Engineer: The target is Immunity protein 22 from Acinetobacter, or possibly one domain of it: MQKNDYVSIWGGVLDSHDSLNSYTFNDYSWDGEFVGSSFSKEFEIDFVDDDFIEKDFHNLTSNFEIILDGFSYSDKIKEEIALKGFRLPFPINSIILIYNYSYELDKTTENFTFLCAVPYK

The starting design is a 90-residue minibinder: SKERYKMNKLEVDGYEVPLENGETLKSVLIEFDENDIATITVELEDKDGNIFTLEEELPESYSPAIKQMAKRTSAEEFEDFLIELVEALQ

A model of the two together, with the target as the first chain:
């Protein structure tokens, strides 16, 4: 659900940067209605604002602090993850952040896992 | 593509990997049951040369992650993950 000052975070293992781009590519109908991506359909997300998405394809690692380096608001996000006591359960090479959104399902797909939602401001 | 996943199991043997506790990793078997829950069986050698096994059921969220890694990472990356997983079980 839309929620100001929250970021939702997903992670998984994909085979390339191009696979991540394809996985997250949001389609729109000819009249501009949101159709979505494989990602948004798998996680049952009705709308994703492209302006609020950050993503990265990186070396396989379980070190969440290294993965989060370079994202917007990374210092606050890392702080809130530490306060929550969240740790990556397995290594990932792909990450997706959606700002101003609080995902509430405990969901894992064949491609990705919802990791956590935290305040980012 | 790599065919490490076969008939609801993943098996890697022939290891001689020294672990942090001084034991040696000999093999890893991961089996998925009808509910897609993974059980890992690890064959180890102690300092005296005795072979023993450890067996543990993994959290449900691990099953798709293990399958993703088996299909989408190099053999070297997957081996590194298995070693890290075994270290965490001890």
């Amino acid at each position: 659900m839309q929620k100001n000052d929250y970021v939702s975070i997903w992670g998984g293992v994909l085979d390339s940067h191009d696979s991540l781009n394809s996985y997250t590519f949001n389609d729109y109908s000819w009249d501009g209605e949101f159709v979505g991506s494989s990602f948004s359909k798998e996680f049952e997300i009705d709308f994703v604002d492209d302006d609020f998405i950050e993503k990265d394809f990186h070396n396989l690692t379980s070190n969440f602090e290294i993965i989060l380096d370079g994202f917007s608001y990374s210092d606050k996000i890392k702080e809130e993850i530490a306060l929550k006591g969240f740790r990556l359960p397995f290594p990932i090479n792909s990450i997706i952040l959606i700002y101003n959104y609080s995902y509430e399902l405990d969901k894992t797909t064949e491609n990705f896992t919802f990791l956590c939602a935290v305040p980012y401001k | 593509s790599k065919e490490r996943y076969k008939m609801n199991k993943l098996e890697v043997d022939g290891y001689e990997v020294p672990l942090e506790n001084g034991e040696t990793l000999k093999s890893v078997l991961i089996e998925f049951d009808e509910n897609d829950i993974a059980t890992i069986t690890v064959e180890l050698e102690d300092k005296d040369g005795n072979i023993f096994t450890l067996e543990e059921e993994l959290p449900e969220s691990y099953s798709p992650a293990i399958k993703q890694m088996a299909k989408r990472t190099s053999a070297e990356e997957f081996e590194d993950f298995l070693i890290e997983l075994v270290e965490a079980l001890q």

Where do they meet?

Analyst: The site is mostly loops: target V13 to D15, L60 to S62, L88 to P91 and T108 to F112, with G12 and T113 in strands. The binder approaches with helices 1 and 2. All structures and binding effects here are computed, not measured in a laboratory.

Engineer: The first step is Y62G+R72Y, on binder helix 1. Y62 hydrogen-bonds to the backbone of target P89. R72 bonds to target N111 and the V13 backbone, and lies against V13, L14 and D15. What happens?

Analyst: Predicted affinity decreases sharply, and no reliable pose emerges. Either swap could be responsible, so the start remains the running best.

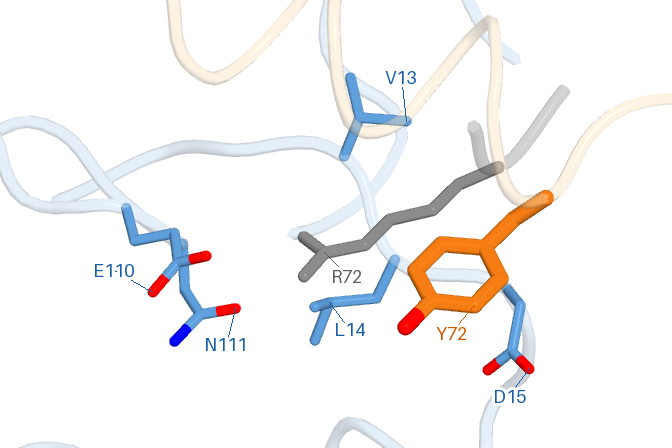
R72Y near target V13, L14, D15, E110 and N111, with the old side chain gray, the new one orange and the target blue. The close-ups each come from a single predicted structure, whose polar contacts are dashed; a bond that most other predictions lack is treated as absent in the text.

Engineer: What about Q68L? This helix 1 glutamine bonds to the backbones of target V13, E110 and N111, and rests against the last two.

Analyst: It underperforms badly in silico, with no dependable placement. Leucine cannot make those hydrogen bonds, which probably explains the loss.

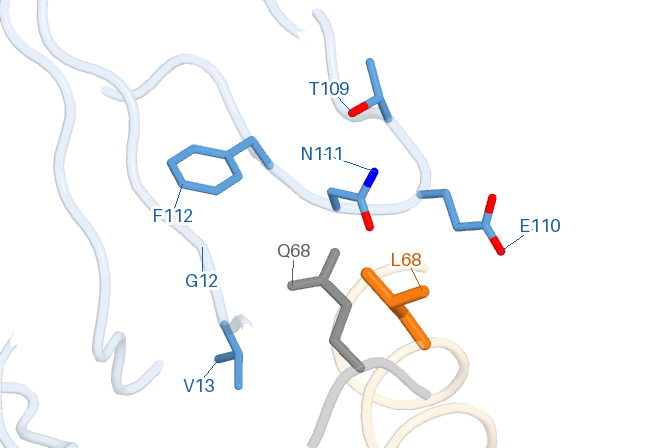
Q68L beside target V13, E110 and N111.

Engineer: Y62V+R72E replaces the tyrosine bonded to target P89 and the arginine beside target D15. How does it fare?

Analyst: It is expected to be a much weaker binder, and its pose is uncertain. Glutamate may repel D15, but valine also forfeits a hydrogen bond.

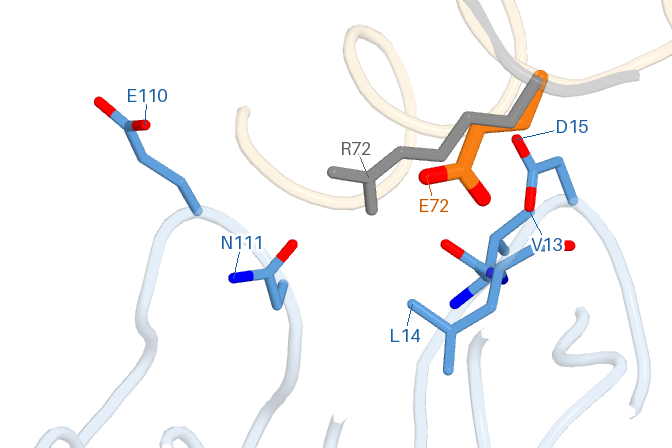
R72E overlaid on the earlier pose, near target V13, D15 and N111.

Engineer: And S61L+E84L? Binder S61, on helix 1, grazes target F90, while E84, on helix 2, has no consistent contact.

Analyst: Predicted affinity increases, making this the running best. L61 settles against target P89 and F90, whereas L84 has no stable partner. Covering those nonpolar rings plausibly helps, though neither swap is tested alone.

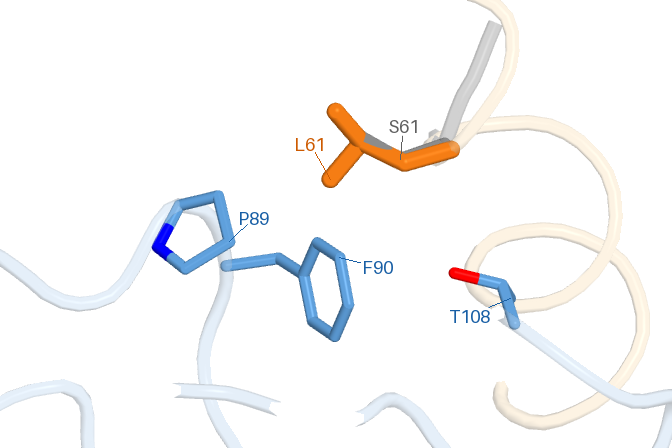
S61L with target P89, F90 and T108.

Engineer: What does R72I do, replacing the arginine that bonds to target V13 and N111?

Analyst: It falls far below the running best in silico and cannot be placed reliably. Arginine's reach and hydrogen-bond donors seem important, and isoleucine has neither.

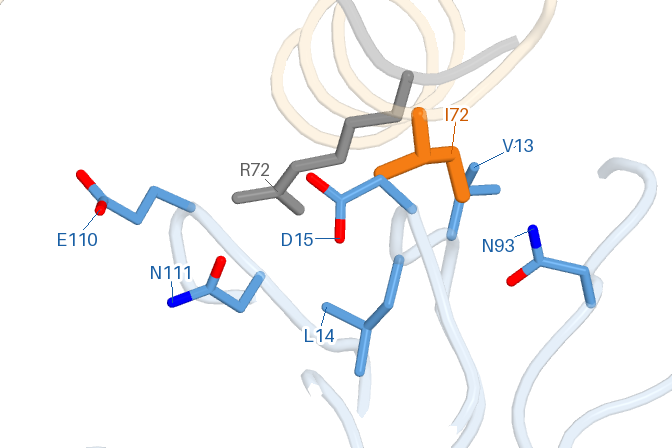
R72I overlaid on the earlier pose, near target V13, D15 and N111.

Engineer: And L61N+R72I, changing that arginine along with the leucine on target P89 and F90?

Analyst: Predicted affinity drops steeply, without a clear pose. R72I does that alone, so we learn little about asparagine.

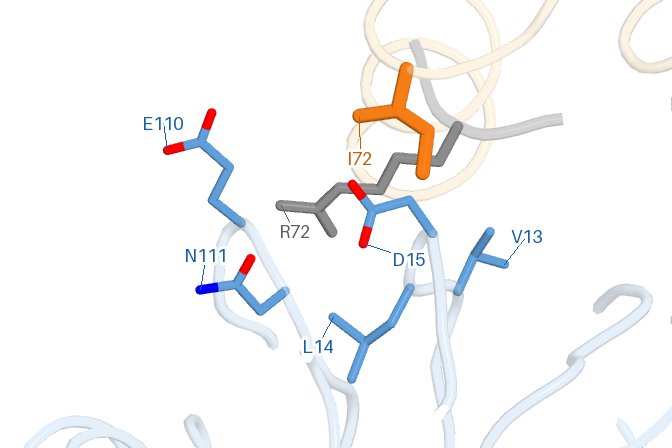
R72I beside target V13, D15 and N111.

Engineer: M69A shortens a helix 1 residue lying on target V13 and P91. What follows?

Analyst: It outperforms the running best in silico and is carried forward. A69 keeps only V13, but binder F81 and L84 gain target L60, and R72 shifts its packing from target V13 to N111. Removing bulk may let helix 2 sit closer.

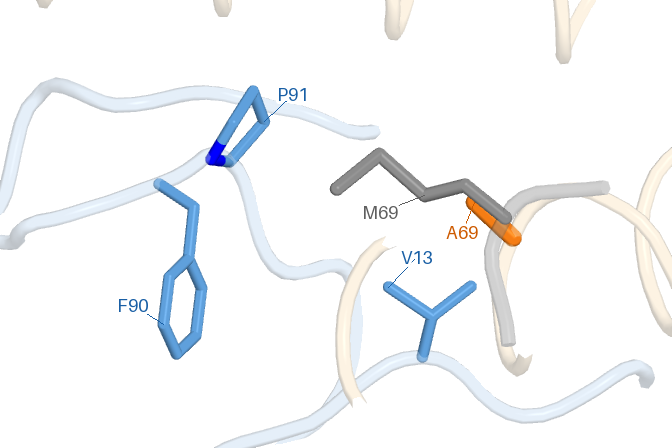
M69A with target V13, F90 and P91.

Engineer: How about F81L, on helix 2, where the ring contacts target L60 and P91?

Analyst: A much weaker binder is expected, with no trustworthy pose. Leucine is hydrophobic too, but may be too small to bridge both residues.

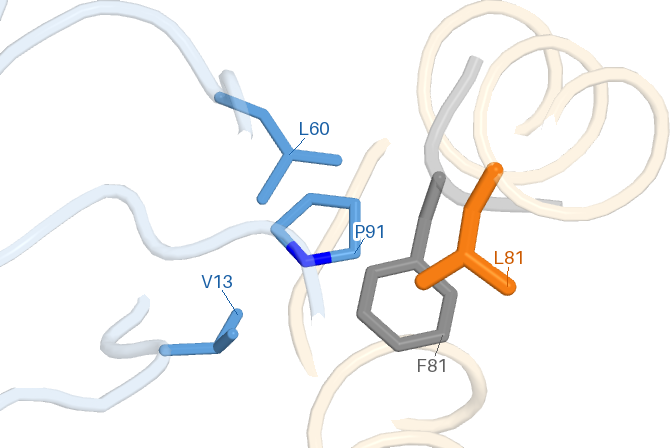
F81L with target V13, L60 and P91.

Engineer: Q68E keeps the shape of the glutamine bonded to target V13, E110 and N111. What is the result?

Analyst: Predicted affinity decreases greatly, and the pose is unresolved. Charged glutamate cannot donate hydrogen bonds, so the backbone carbonyls probably need glutamine's amide.

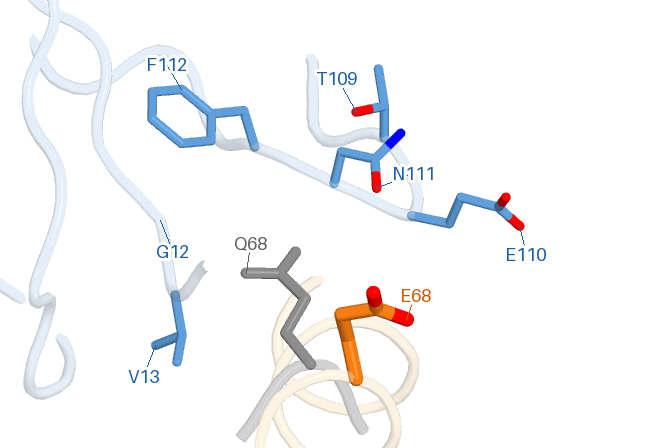
Q68E overlaid on the earlier pose, near target V13, E110 and N111.

Engineer: What of Y62A? The tyrosine now lies on target P89 and F90, besides bonding to the P89 backbone.

Analyst: It underperforms in silico, though less drastically. A62 only brushes F90. Binder P59 picks up target P89, Q68 leans on V13, and R72 gains a bond to the E110 backbone while leaving D15. These shifts apparently cannot replace the ring and its hydroxyl.

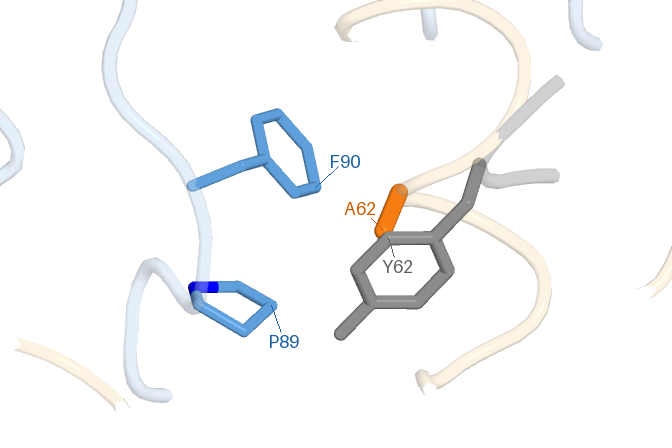
Y62A with target P89 and F90.

Engineer: And P64E, at the helix 1 proline resting on target T108?

Analyst: Predicted affinity falls heavily, with no settled pose. A charge near target E110 may be unwelcome, or proline may help shape the helix.

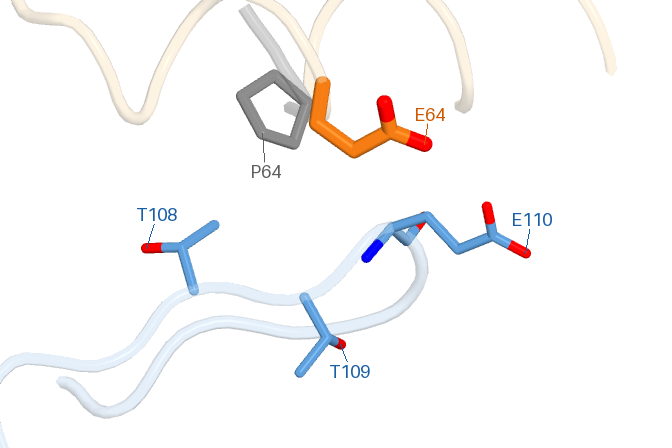
P64E overlaid on the earlier pose, near target T108, T109 and E110.

Engineer: What does L84S do? The binder's leucine now touches target L60 and P91.

Analyst: It is expected to bind far more weakly. The binder adopts a different pose, with S84 scarcely reaching L60. That suggests the leucine has become a real hydrophobic support.

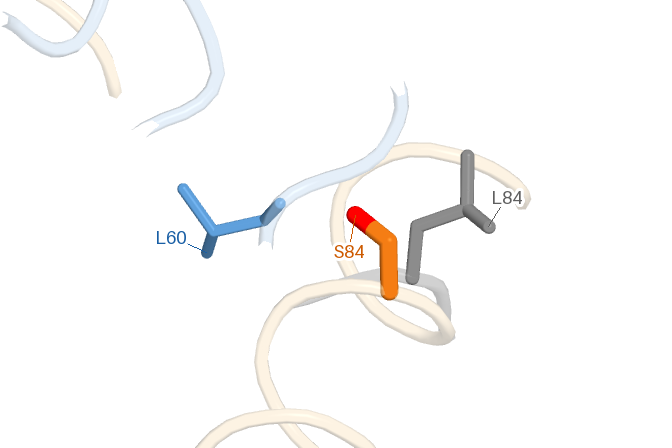
L84S near target L60, with the old binder overlaid on the new pose.

Engineer: E77Y changes a helix 2 residue that just skims target L60. How does that go?

Analyst: It underperforms severely in silico and yields no convincing pose. So faint an original contact does not explain the loss.

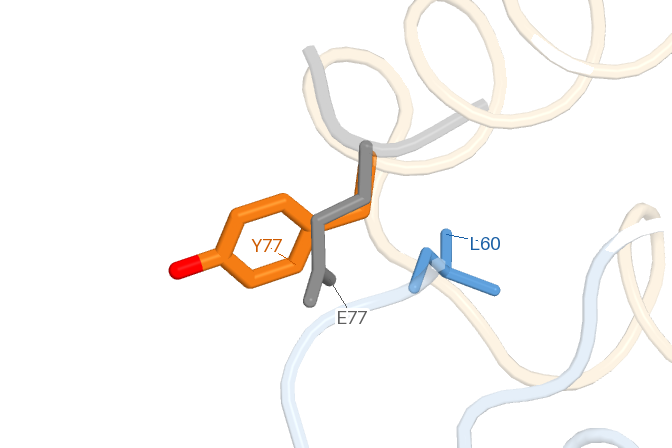
E77Y near target L60.

Engineer: And L85I, where helix 2 meets target F90 and P91?

Analyst: There is a large decrease in predicted affinity, and placement is unreliable. Isoleucine branches nearer the backbone, which may spoil the fit or strain the helix.

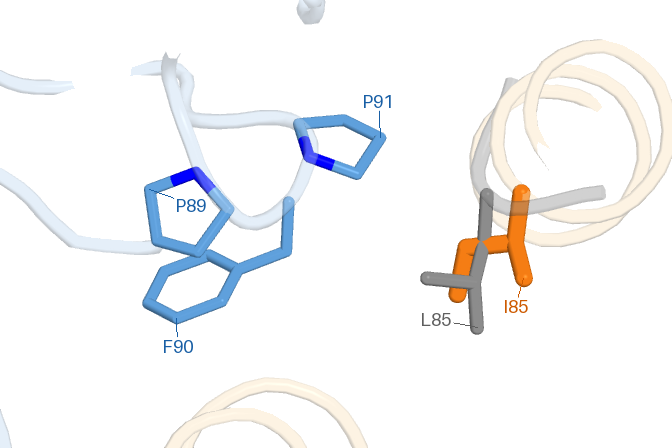
L85I with target P89, F90 and P91.

Engineer: What about Q68I, at the glutamine linking the backbones of target V13, E110 and N111?

Analyst: It is expected to be a far weaker binder, lacking a firm pose. Like leucine and glutamate, isoleucine has no side-chain donor, the likely common cause.

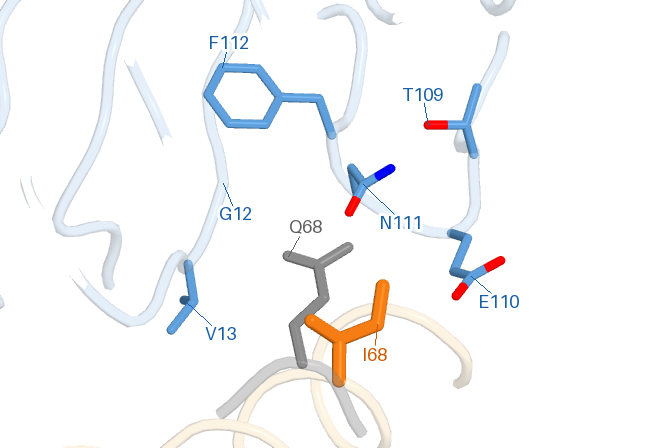
Q68I beside target V13, E110 and N111.

Engineer: L61T+Y62E replaces two binder residues covering target P89 and F90. What comes of it?

Analyst: It trails the running best by a wide margin in silico, with no credible pose. Polar side chains probably suit those rings poorly, though the two effects cannot be separated.

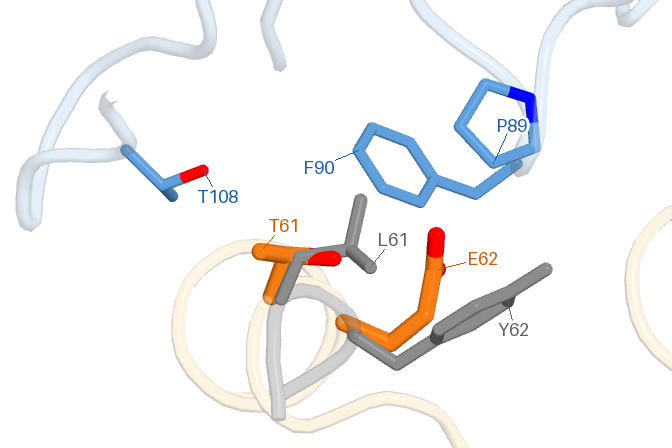
L61T+Y62E overlaid on the earlier pose, near target P89, F90 and T108.

Engineer: And A65E+R72I? Binder A65, on helix 1, sits against target F90, and R72 still bonds to target V13 and N111.

Analyst: Predicted affinity plunges and the pose is undetermined. R72I was already damaging alone, so glutamate's share is unknown.

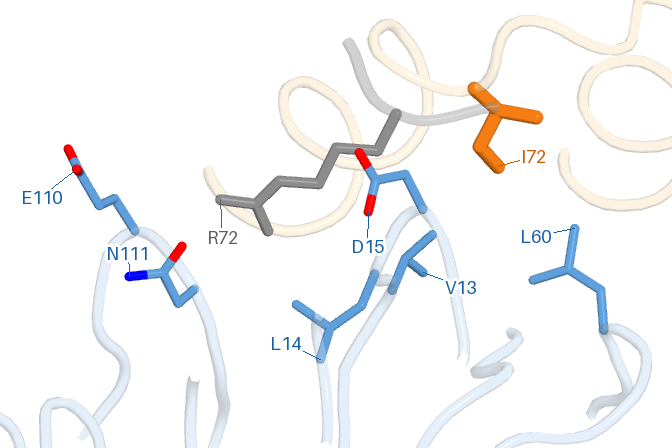
R72I overlaid on the earlier pose, near target V13, D15 and N111.

Engineer: How does A65W+R72Q compare, changing the same alanine on target F90 and arginine on target V13 and N111?

Analyst: It strongly underperforms in silico, again without a reliable pose. Tryptophan may crowd the interface, and glutamine lacks arginine's length and charge; either could suffice.

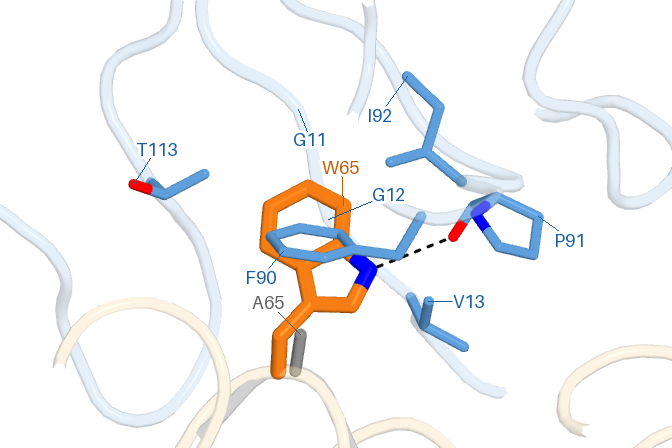
A65W with target V13, F90 and P91.

Engineer: What about A88M? This helix 2 alanine makes only glancing contact with target S62 and P89.

Analyst: Predicted affinity increases greatly, and it becomes the running best. M88 nestles against target S62, L88, P89, F90 and P91, while binder L84 gains target T61. The long, flexible side chain probably fills space that alanine leaves empty.

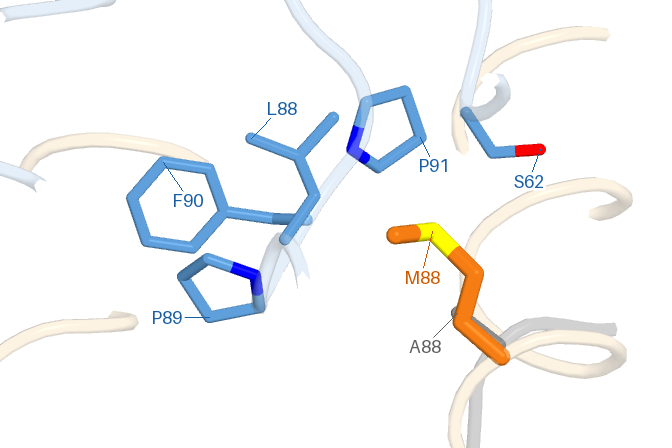
A88M with target S62, L88, P89, F90 and P91.

Engineer: Which design is best overall?

Analyst: The one carrying S61L+M69A+E84L+A88M: SKERYKMNKLEVDGYEVPLENGETLKSVLIEFDENDIATITVELEDKDGNIFTLEEELPELYSPAIKQAAKRTSAEEFEDFLILLVEMLQ

It is expected to be a much stronger binder than the start, and its modelled interface is confident.

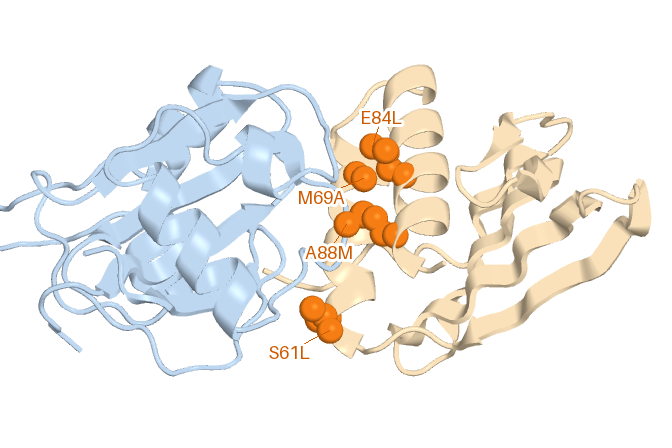
The final complex, target pale blue and binder pale orange, with side chains that differ from the start as orange spheres.

Engineer: So what does this target want from a binder?

Analyst: The predictions favor hydrophobic cover over target L88 to P91 and the neighboring L60 to S62 loop. Binder L61, Y62, F81, L84, L85 and M88 supply it, and Y62 adds a backbone hydrogen bond. Shape matters as well: phenylalanine is preferred to leucine at 81, leucine to isoleucine at 85, and methionine to alanine at 88.

They also favor hydrogen-bond donors, binder Q68 and R72, where target V13 adjoins E110 and N111. Between these regions, keep binder 69 small and retain P64. A65 is a cautious choice, since it is never changed alone. Avoid nonpolar or acidic replacements for Q68, isoleucine at 72, glutamate at 64, tyrosine at 77, and shrinking Y62 or L84.